Minibinder design against a cupin type-2 domain-containing protein

The target was a cupin type-2 domain-containing protein from Gammaproteobacteria, possibly a single domain of it. Its binding site lay mostly on two loops, one in mid-chain and one at the C terminus.

Target sequence: MIRFLTFTFLAVSISANAATSTDLVKSTTTWDGHKLPPYSLVQPEVTIKEIIIEPGEKLPWHQHPVINAGVLISGELTVHTEEKSLNMKAGDSLVELVNTSHYGENTGKVPAKIIVFYLSEKNQKVTVLDK

Starting minibinder, 94 residues: SEEELAEEYGIEVEDIELEKNGNVITVTITLRSKDPNKKLGESLSFVYIAEYLMDEALEEKGLDNYYTESPKTIKNPDGTLTYIYVLRKKEEEQ

Backbone model:
């Protein structure tokens, strides 16, 4: 009389999430296609702004004298120049214009929240109003 | 002009004061929204216009080479916003 021994192998699967990295933007040009200007800094200063633009709000025409980049966290935002527009949705990023007049507009129905990073000289204005 | 600011951005200039005390300048700017449906302090336009008016006030007095940090912002009971800039003269290099 032969006895069969059956082993049931119970595999326990443990899922682990590894760290990931994704470039939201990597560019030597602004969103409108102009090459970023080289510059040097004696005493660098970093500014990170949280900017909230209300539904239907248009910001004044302005410029940035420094390299700046941002990520739209929520809502909708349209960036206008004299010649072009960029439509942003939540999750979108941009390399913003340098020394070029533009303004943002929220044509949506909810607040637009954008995080913007600036690298400047110490005490340098990062935003200069045109009008 | 103040009329142009009010028409284009819906912002009325209530007051601009500049006081110089040695190497320190204080610029005080009080703004009102002309649009009664806008909540006070919700528009970044107020900040941008206040900085523009501060720069114009300094330029009118021939005052250059000054820097400021973020202004103190006051919401007044009468529905106005007051921005207080404290400016110090930049250090001369070399």
């Amino acid at each position: 009389m032969i006895r069969f021994l059956t082993f049931t192998f119970l595999a326990v699967s443990i899922s682990a999430n590894a760290a990931t990295s994704t470039d939201l933007v990597k560019s030597t040009t602004t969103w409108d296609g102009h090459k970023l200007p080289p510059y040097s800094l004696v005493q660098p200063e970093v500014t990170i702004k949280e900017i909230i633009i209300e539904p239907g709000e248009k910001l004044p025409w302005h410029q940035h004298p420094v390299i700046n980049a941002g990520v739209l966290i929520s809502g909708e935002l349209t960036v206008h120049t004299e010649e072009k527009s960029l439509n942003m949705k939540a999750g979108d990023s941009l390399v913003e214009l340098v020394n070029t007049s533009h303004y943002g507009e929220n044509t949506g129905k909810v607040p637009a929240k954008i995080i913007v990073f600036y690298l400047s000289e110490k005490n340098q204005k990062v935003t200069v109003l045109d009008k | 002009s103040e009329e142009e600011l009010a028409e284009e951005y819906g912002i009325e200039v209530e007051d601009i004061e500049l006081e110089k005390n040695g190497n320190v300048i204080t610029v005080t700017i009080t703004l009102r929204s002309k649009d009664p449906n806008k909540k006070l302090g919700e528009s970044l336009s107020f900040v941008y216009i206040a900085e523009y008016l501060m720069d114009e006030a300094l330029e009118e007095k021939g005052l250059d080479n000054y820097y400021t940090e973020s202004p103190k912002t006051i919401k007044n009971p009468d529905g106005t916003l007051t921005y207080i800039y404290v400016l110090r003269k930049k250090e001369e290099e070399q």

All structures and effects on binding here were computed, so they are plausible estimates rather than measurements. Each mutant was made from, and compared with, the best design so far, called the current lead.

1. The swap p.Ala6Leu enlarged a residue in the binder's first helix that had no stable target contact. The mutant's predicted binding far outperformed the starting design's, making it the current lead. Leu6 made no stable contact either, but binder Glu8 and Glu59 gained salt bridges to target Lys58 and Lys131, respectively. Binder Tyr9 gained a hydrogen bond to the target's Lys58 backbone, while binder Leu44 lost its backbone bond to target Glu57. The leucine may have acted indirectly, by adjusting how the helices sat.

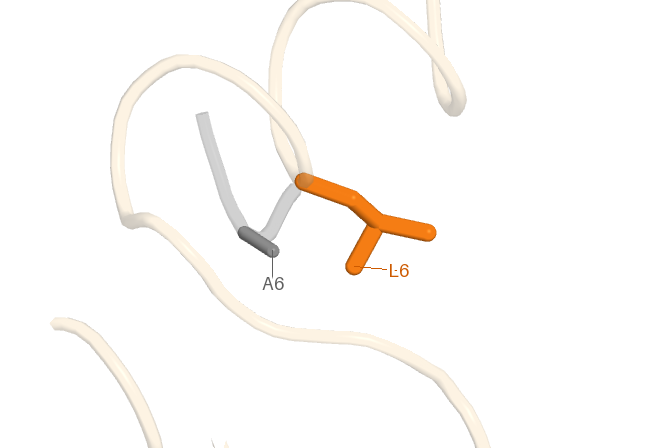
The p.Ala6Leu swap, old side chain gray and new orange, with no target residue (otherwise blue) near enough to draw. Throughout, dashed lines are the polar contacts of just the one model drawn; the description keeps to bonds found in a majority of the models.

2. This mutant combined p.Glu8Tyr, at the salt bridge to target Lys58, with p.Tyr52Phe, where the second helix lay against target Leu129 and Lys131. The computed verdict was detrimental. Phe52 kept both contacts, whereas Tyr8 only grazed Lys58. The lost charge pair was the likelier cause, though neither swap was tested alone.

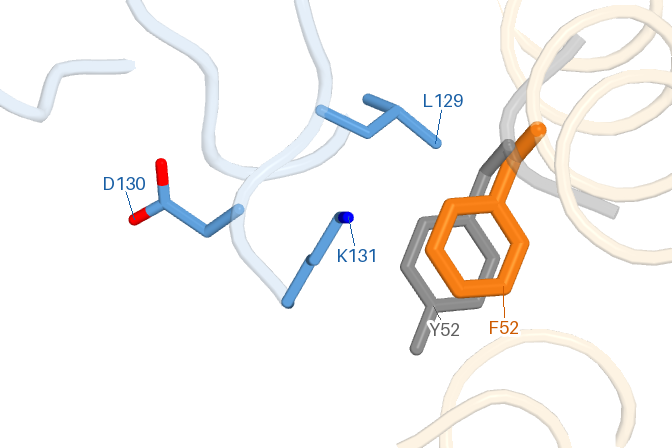
The p.Tyr52Phe swap beside target Leu129, Asp130 and Lys131.

3. The swap p.Tyr52Glu replaced that same ring on target Leu129 and Lys131 with an acid. It was predicted to be a setback. Glu52 formed a salt bridge with Lys131 but left Leu129. Binder Glu8 and Glu56 lost their salt bridges, and binder Tyr9 came off target Pro60, suggesting that the ring had helped seat both helices.

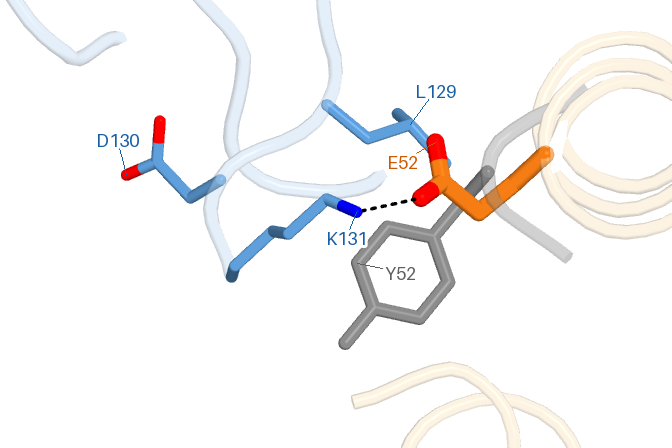
The p.Tyr52Glu swap beside target Leu129, Asp130 and Lys131.

4. The swap p.Glu51Asp shortened a second-helix acid that brushed target Lys125 and Thr127. Modelled binding paralleled that of the current lead. Asp51 had no lasting target contact, so those glancing touches probably mattered little. The swap was not kept.

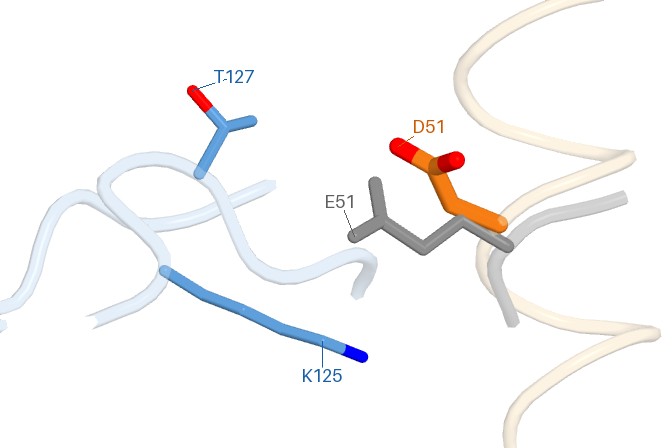
The p.Glu51Asp swap near target Lys125 and Thr127.

5. The swap p.Glu51Ile made the same peripheral position hydrophobic. The prediction came back as detrimental. Ile51 also lacked a lasting contact, and binder Ser45 gained a hydrogen bond to target Glu57. The contacts did not explain the decline, though an acid may be preferred near target Lys125.

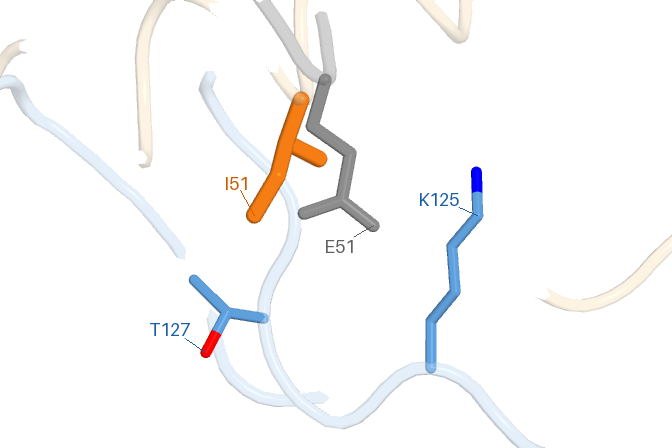
The p.Glu51Ile swap near target Lys125 and Thr127.

6. The swap p.Tyr9Trp enlarged a first-helix ring that rested on target Pro60 and hydrogen-bonded to the target's Lys58 backbone. It was a predicted improvement and was carried forward. Trp9 gave up the hydrogen bond but covered target Lys58, Leu59 and Pro60, while binder Leu5 gained contact with target Leu129. Broader packing along the loop apparently outweighed the polar bond.

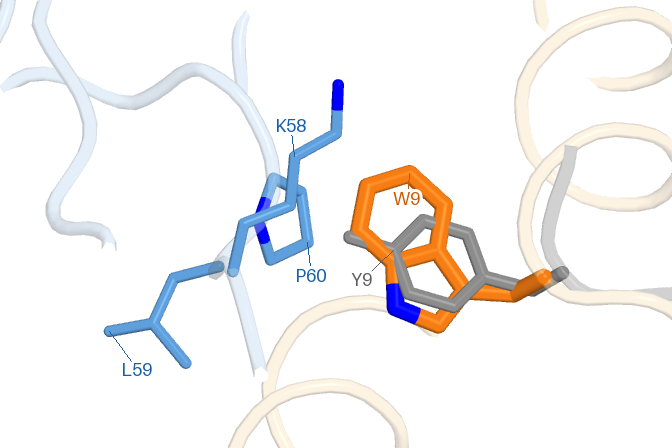
The p.Tyr9Trp swap beside target Lys58, Leu59 and Pro60.

7. This mutant paired p.Leu5Tyr, at a first-helix residue touching target Pro60 and Leu129, with p.Pro71Ser, at a third-strand residue without stable target contact. It outperformed the current lead in predicted binding, and both swaps were kept. Tyr5 retained the packing and added a hydrogen bond to the backbone of target Asp130; Ser71 stayed off the interface. Binder Trp9 and Ser45 lost contacts with target Lys58, and binder Ser43 lost its hydrogen bond to target Glu57. Tyrosine plausibly held the C-terminal loop better, but removing proline from a strand could also have helped.

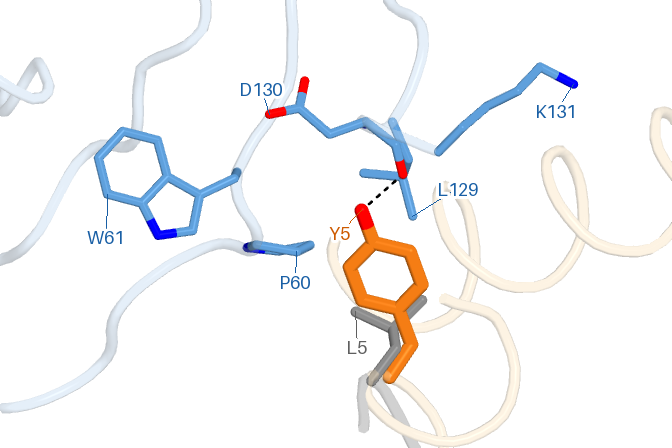
The p.Leu5Tyr swap among target Pro60, Trp61, Leu129, Asp130 and Lys131.

8. The swap p.Asp55Asn neutralized a second-helix acid that formed a salt bridge with target Lys125. Its computed effect was detrimental. Asn55 still hydrogen-bonded to that lysine, which suggested that the charge itself mattered.

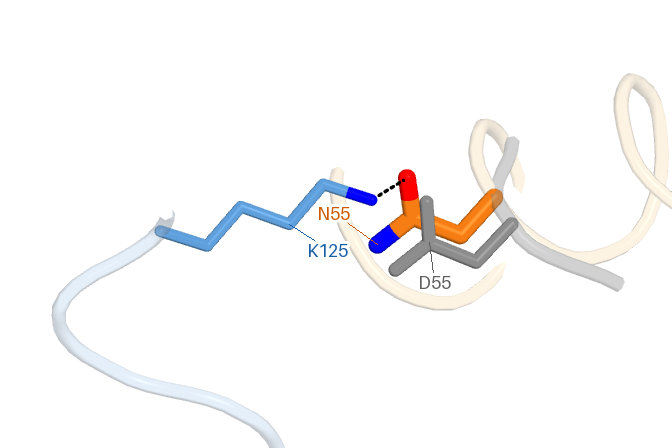
The p.Asp55Asn swap beside target Lys125.

9. The swap p.Leu44Ile moved the branch point of a second-helix side chain nestled against target Ile51 and Leu59. It was predicted to be a wash and was not retained. Ile44 kept both contacts, and binder Ser43 regained its hydrogen bond to target Glu57. This hydrophobic patch seemed to accept either shape.

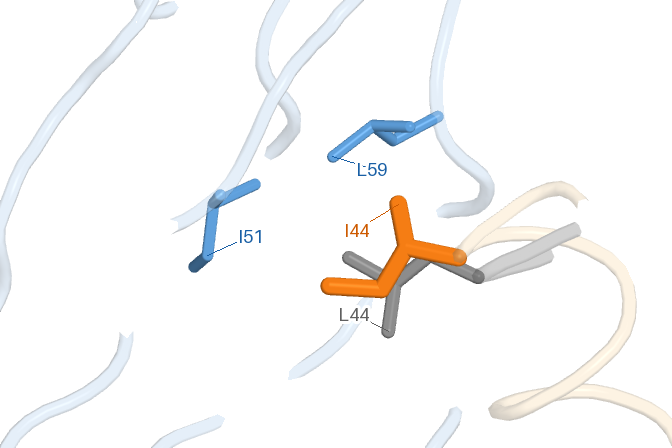
The p.Leu44Ile swap beside target Ile51 and Leu59.

10. The swaps p.Tyr5Glu and p.Trp9Tyr changed two first-helix rings: Tyr5 had touched target Pro60, Leu129 and Asp130, and Trp9 target Leu59 and Pro60. Predicted binding fell far below that of the current lead. The binder could not be placed reliably, leaving its contacts unknown. Because earlier leads had tolerated Tyr9, suspicion fell on putting Glu5's charge against a nonpolar patch, though this was not isolated.

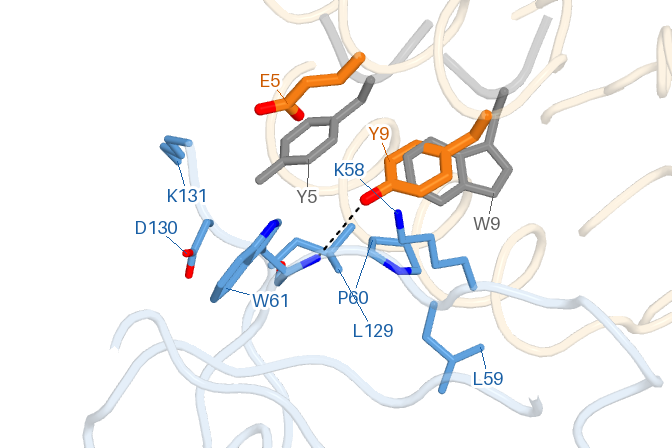
The p.Tyr5Glu and p.Trp9Tyr swaps with target Lys58 to Trp61 and Leu129 to Lys131.

11. This mutant joined p.Tyr5Asn, at the ring spanning target Pro60 and Leu129, with p.Tyr67Phe, where the third strand met target Asn123. The computed verdict was strongly detrimental. No trustworthy arrangement of the complex emerged. Losing the Tyr5 ring seemed more disruptive than losing the Tyr67 hydroxyl, but either could have contributed.

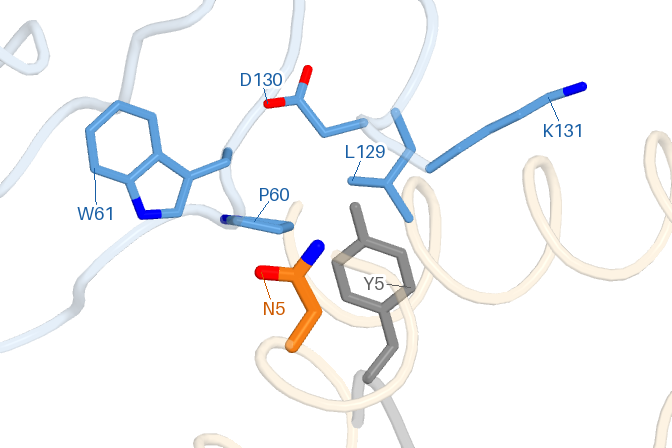
The p.Tyr5Asn swap among target Pro60, Trp61, Leu129, Asp130 and Lys131.

12. The swap p.Leu63Phe altered a binder loop residue with no persistent target contact. For predicted binding it was a wash, and the current lead stood. Phe63 likewise did not engage the target, which probably explained the indifference.

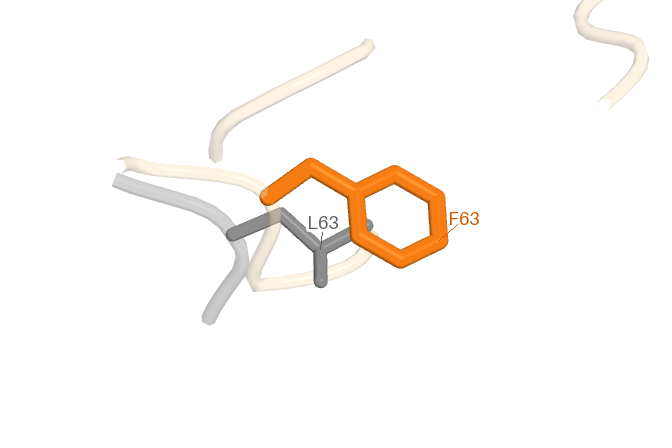
The p.Leu63Phe swap, with no target residue near enough to draw.

13. The swap p.Tyr48Thr removed a second-helix ring lying across target Pro60, Thr127 and Leu129. The mutant's modelled binding severely underperformed the current lead's. Its position on the target became uncertain, presumably because threonine was too short to bridge the two loops.

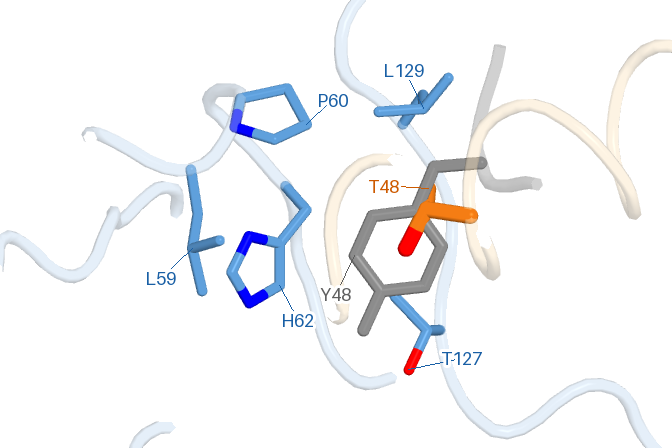
The p.Tyr48Thr swap among target Leu59, Pro60, His62, Thr127 and Leu129.

14. The swap p.Tyr67Ser shrank the residue that leaned on target Asn123. It was computed to be detrimental. Ser67 scarcely reached Asn123, suggesting that the ring's bulk had supplied useful packing.

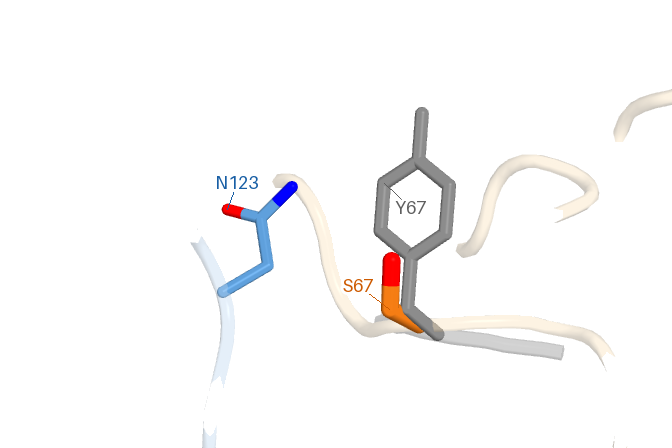
The p.Tyr67Ser swap beside target Asn123.

15. The swap p.Tyr48Ala cut the side chain over target Pro60, Thr127 and Leu129 to a methyl group. The prediction was a major setback. As with threonine, there was no dependable placement, supporting the inference that this position needed a large side chain.

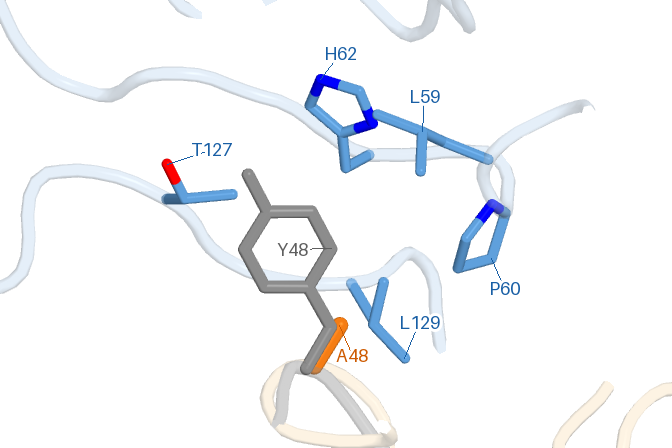
The p.Tyr48Ala mutant overlaid on the current lead's pose, with target Leu59, Pro60, His62, Thr127 and Leu129.

16. This mutant combined p.Ser1Tyr, at a terminus that grazed target Lys131, with p.Tyr5Met, at the ring contacting target Pro60, Leu129 and Asp130. It underperformed the current lead in predicted binding. Tyr1 only brushed target Trp61 and Asp130, and Met5 held Leu129 alone. Binder Trp9 regained target Lys58, but binder Tyr48 slipped off Pro60. Methionine's failure to span both loops was a plausible cause, though the swaps were not separated.

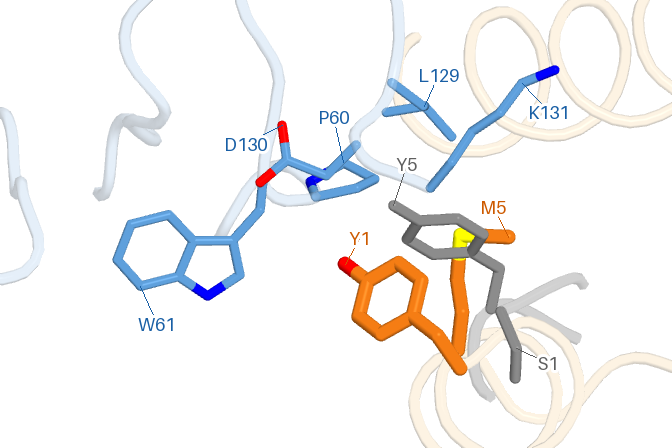
The p.Tyr5Met and p.Ser1Tyr swaps with target Pro60, Trp61, Leu129, Asp130 and Lys131.

17. The swap p.Glu93Met changed a residue in the binder's tail that had no stable target contact. The computed verdict was inconsequential, and the swap was dropped. Met93 reached target Val42, outside the main site, but a contact from a probably mobile tail seemed to add little.

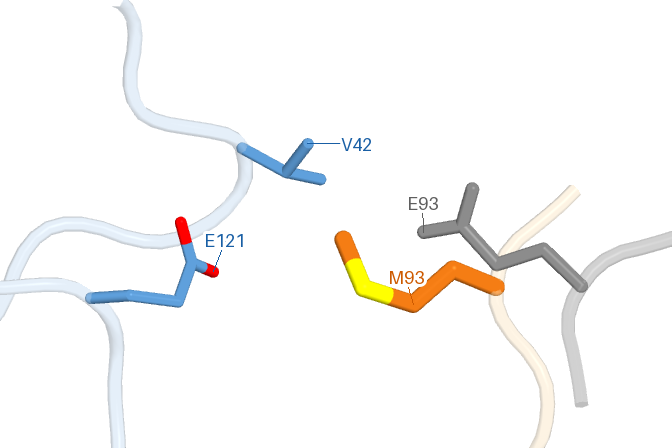
The p.Glu93Met swap near target Val42 and Glu121.

The best design overall was mutant 7, carrying p.Leu5Tyr, p.Ala6Leu, p.Tyr9Trp and p.Pro71Ser. Its predicted binding was far better than the starting design's, and its interface was modelled with confidence.

Final sequence: SEEEYLEEWGIEVEDIELEKNGNVITVTITLRSKDPNKKLGESLSFVYIAEYLMDEALEEKGLDNYYTESSKTIKNPDGTLTYIYVLRKKEEEQ

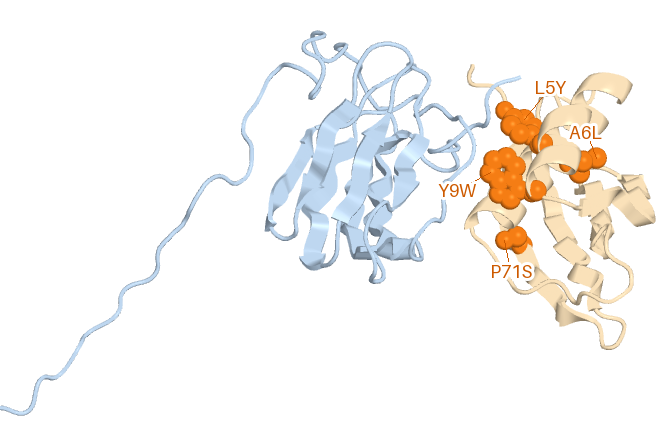
The final complex, target pale blue and binder pale orange, with side chains that differ from the start as orange spheres.

The predictions favored large aromatic side chains over the target's Leu59, Pro60 and Leu129: binder Tyr48 and Tyr5 spanning both loops, Trp9 along the mid-chain loop and Tyr52 along the C-terminal one. They also favored binder Leu6 as indirect support and the bulk of binder Tyr67 against target Asn123, and accepted leucine or isoleucine at binder position 44. Around this core, binder acids met target lysines: Glu8 with Lys58, Asp55 with Lys125, and Glu56 and Glu59 with Lys131.

The predictions argued against shrinking binder Tyr48 or Tyr67, neutralizing Asp55, or placing glutamate at position 52 or isoleucine at 51. Replacing binder Tyr5 or Glu8 also looked unfavorable, although that evidence came only from paired swaps.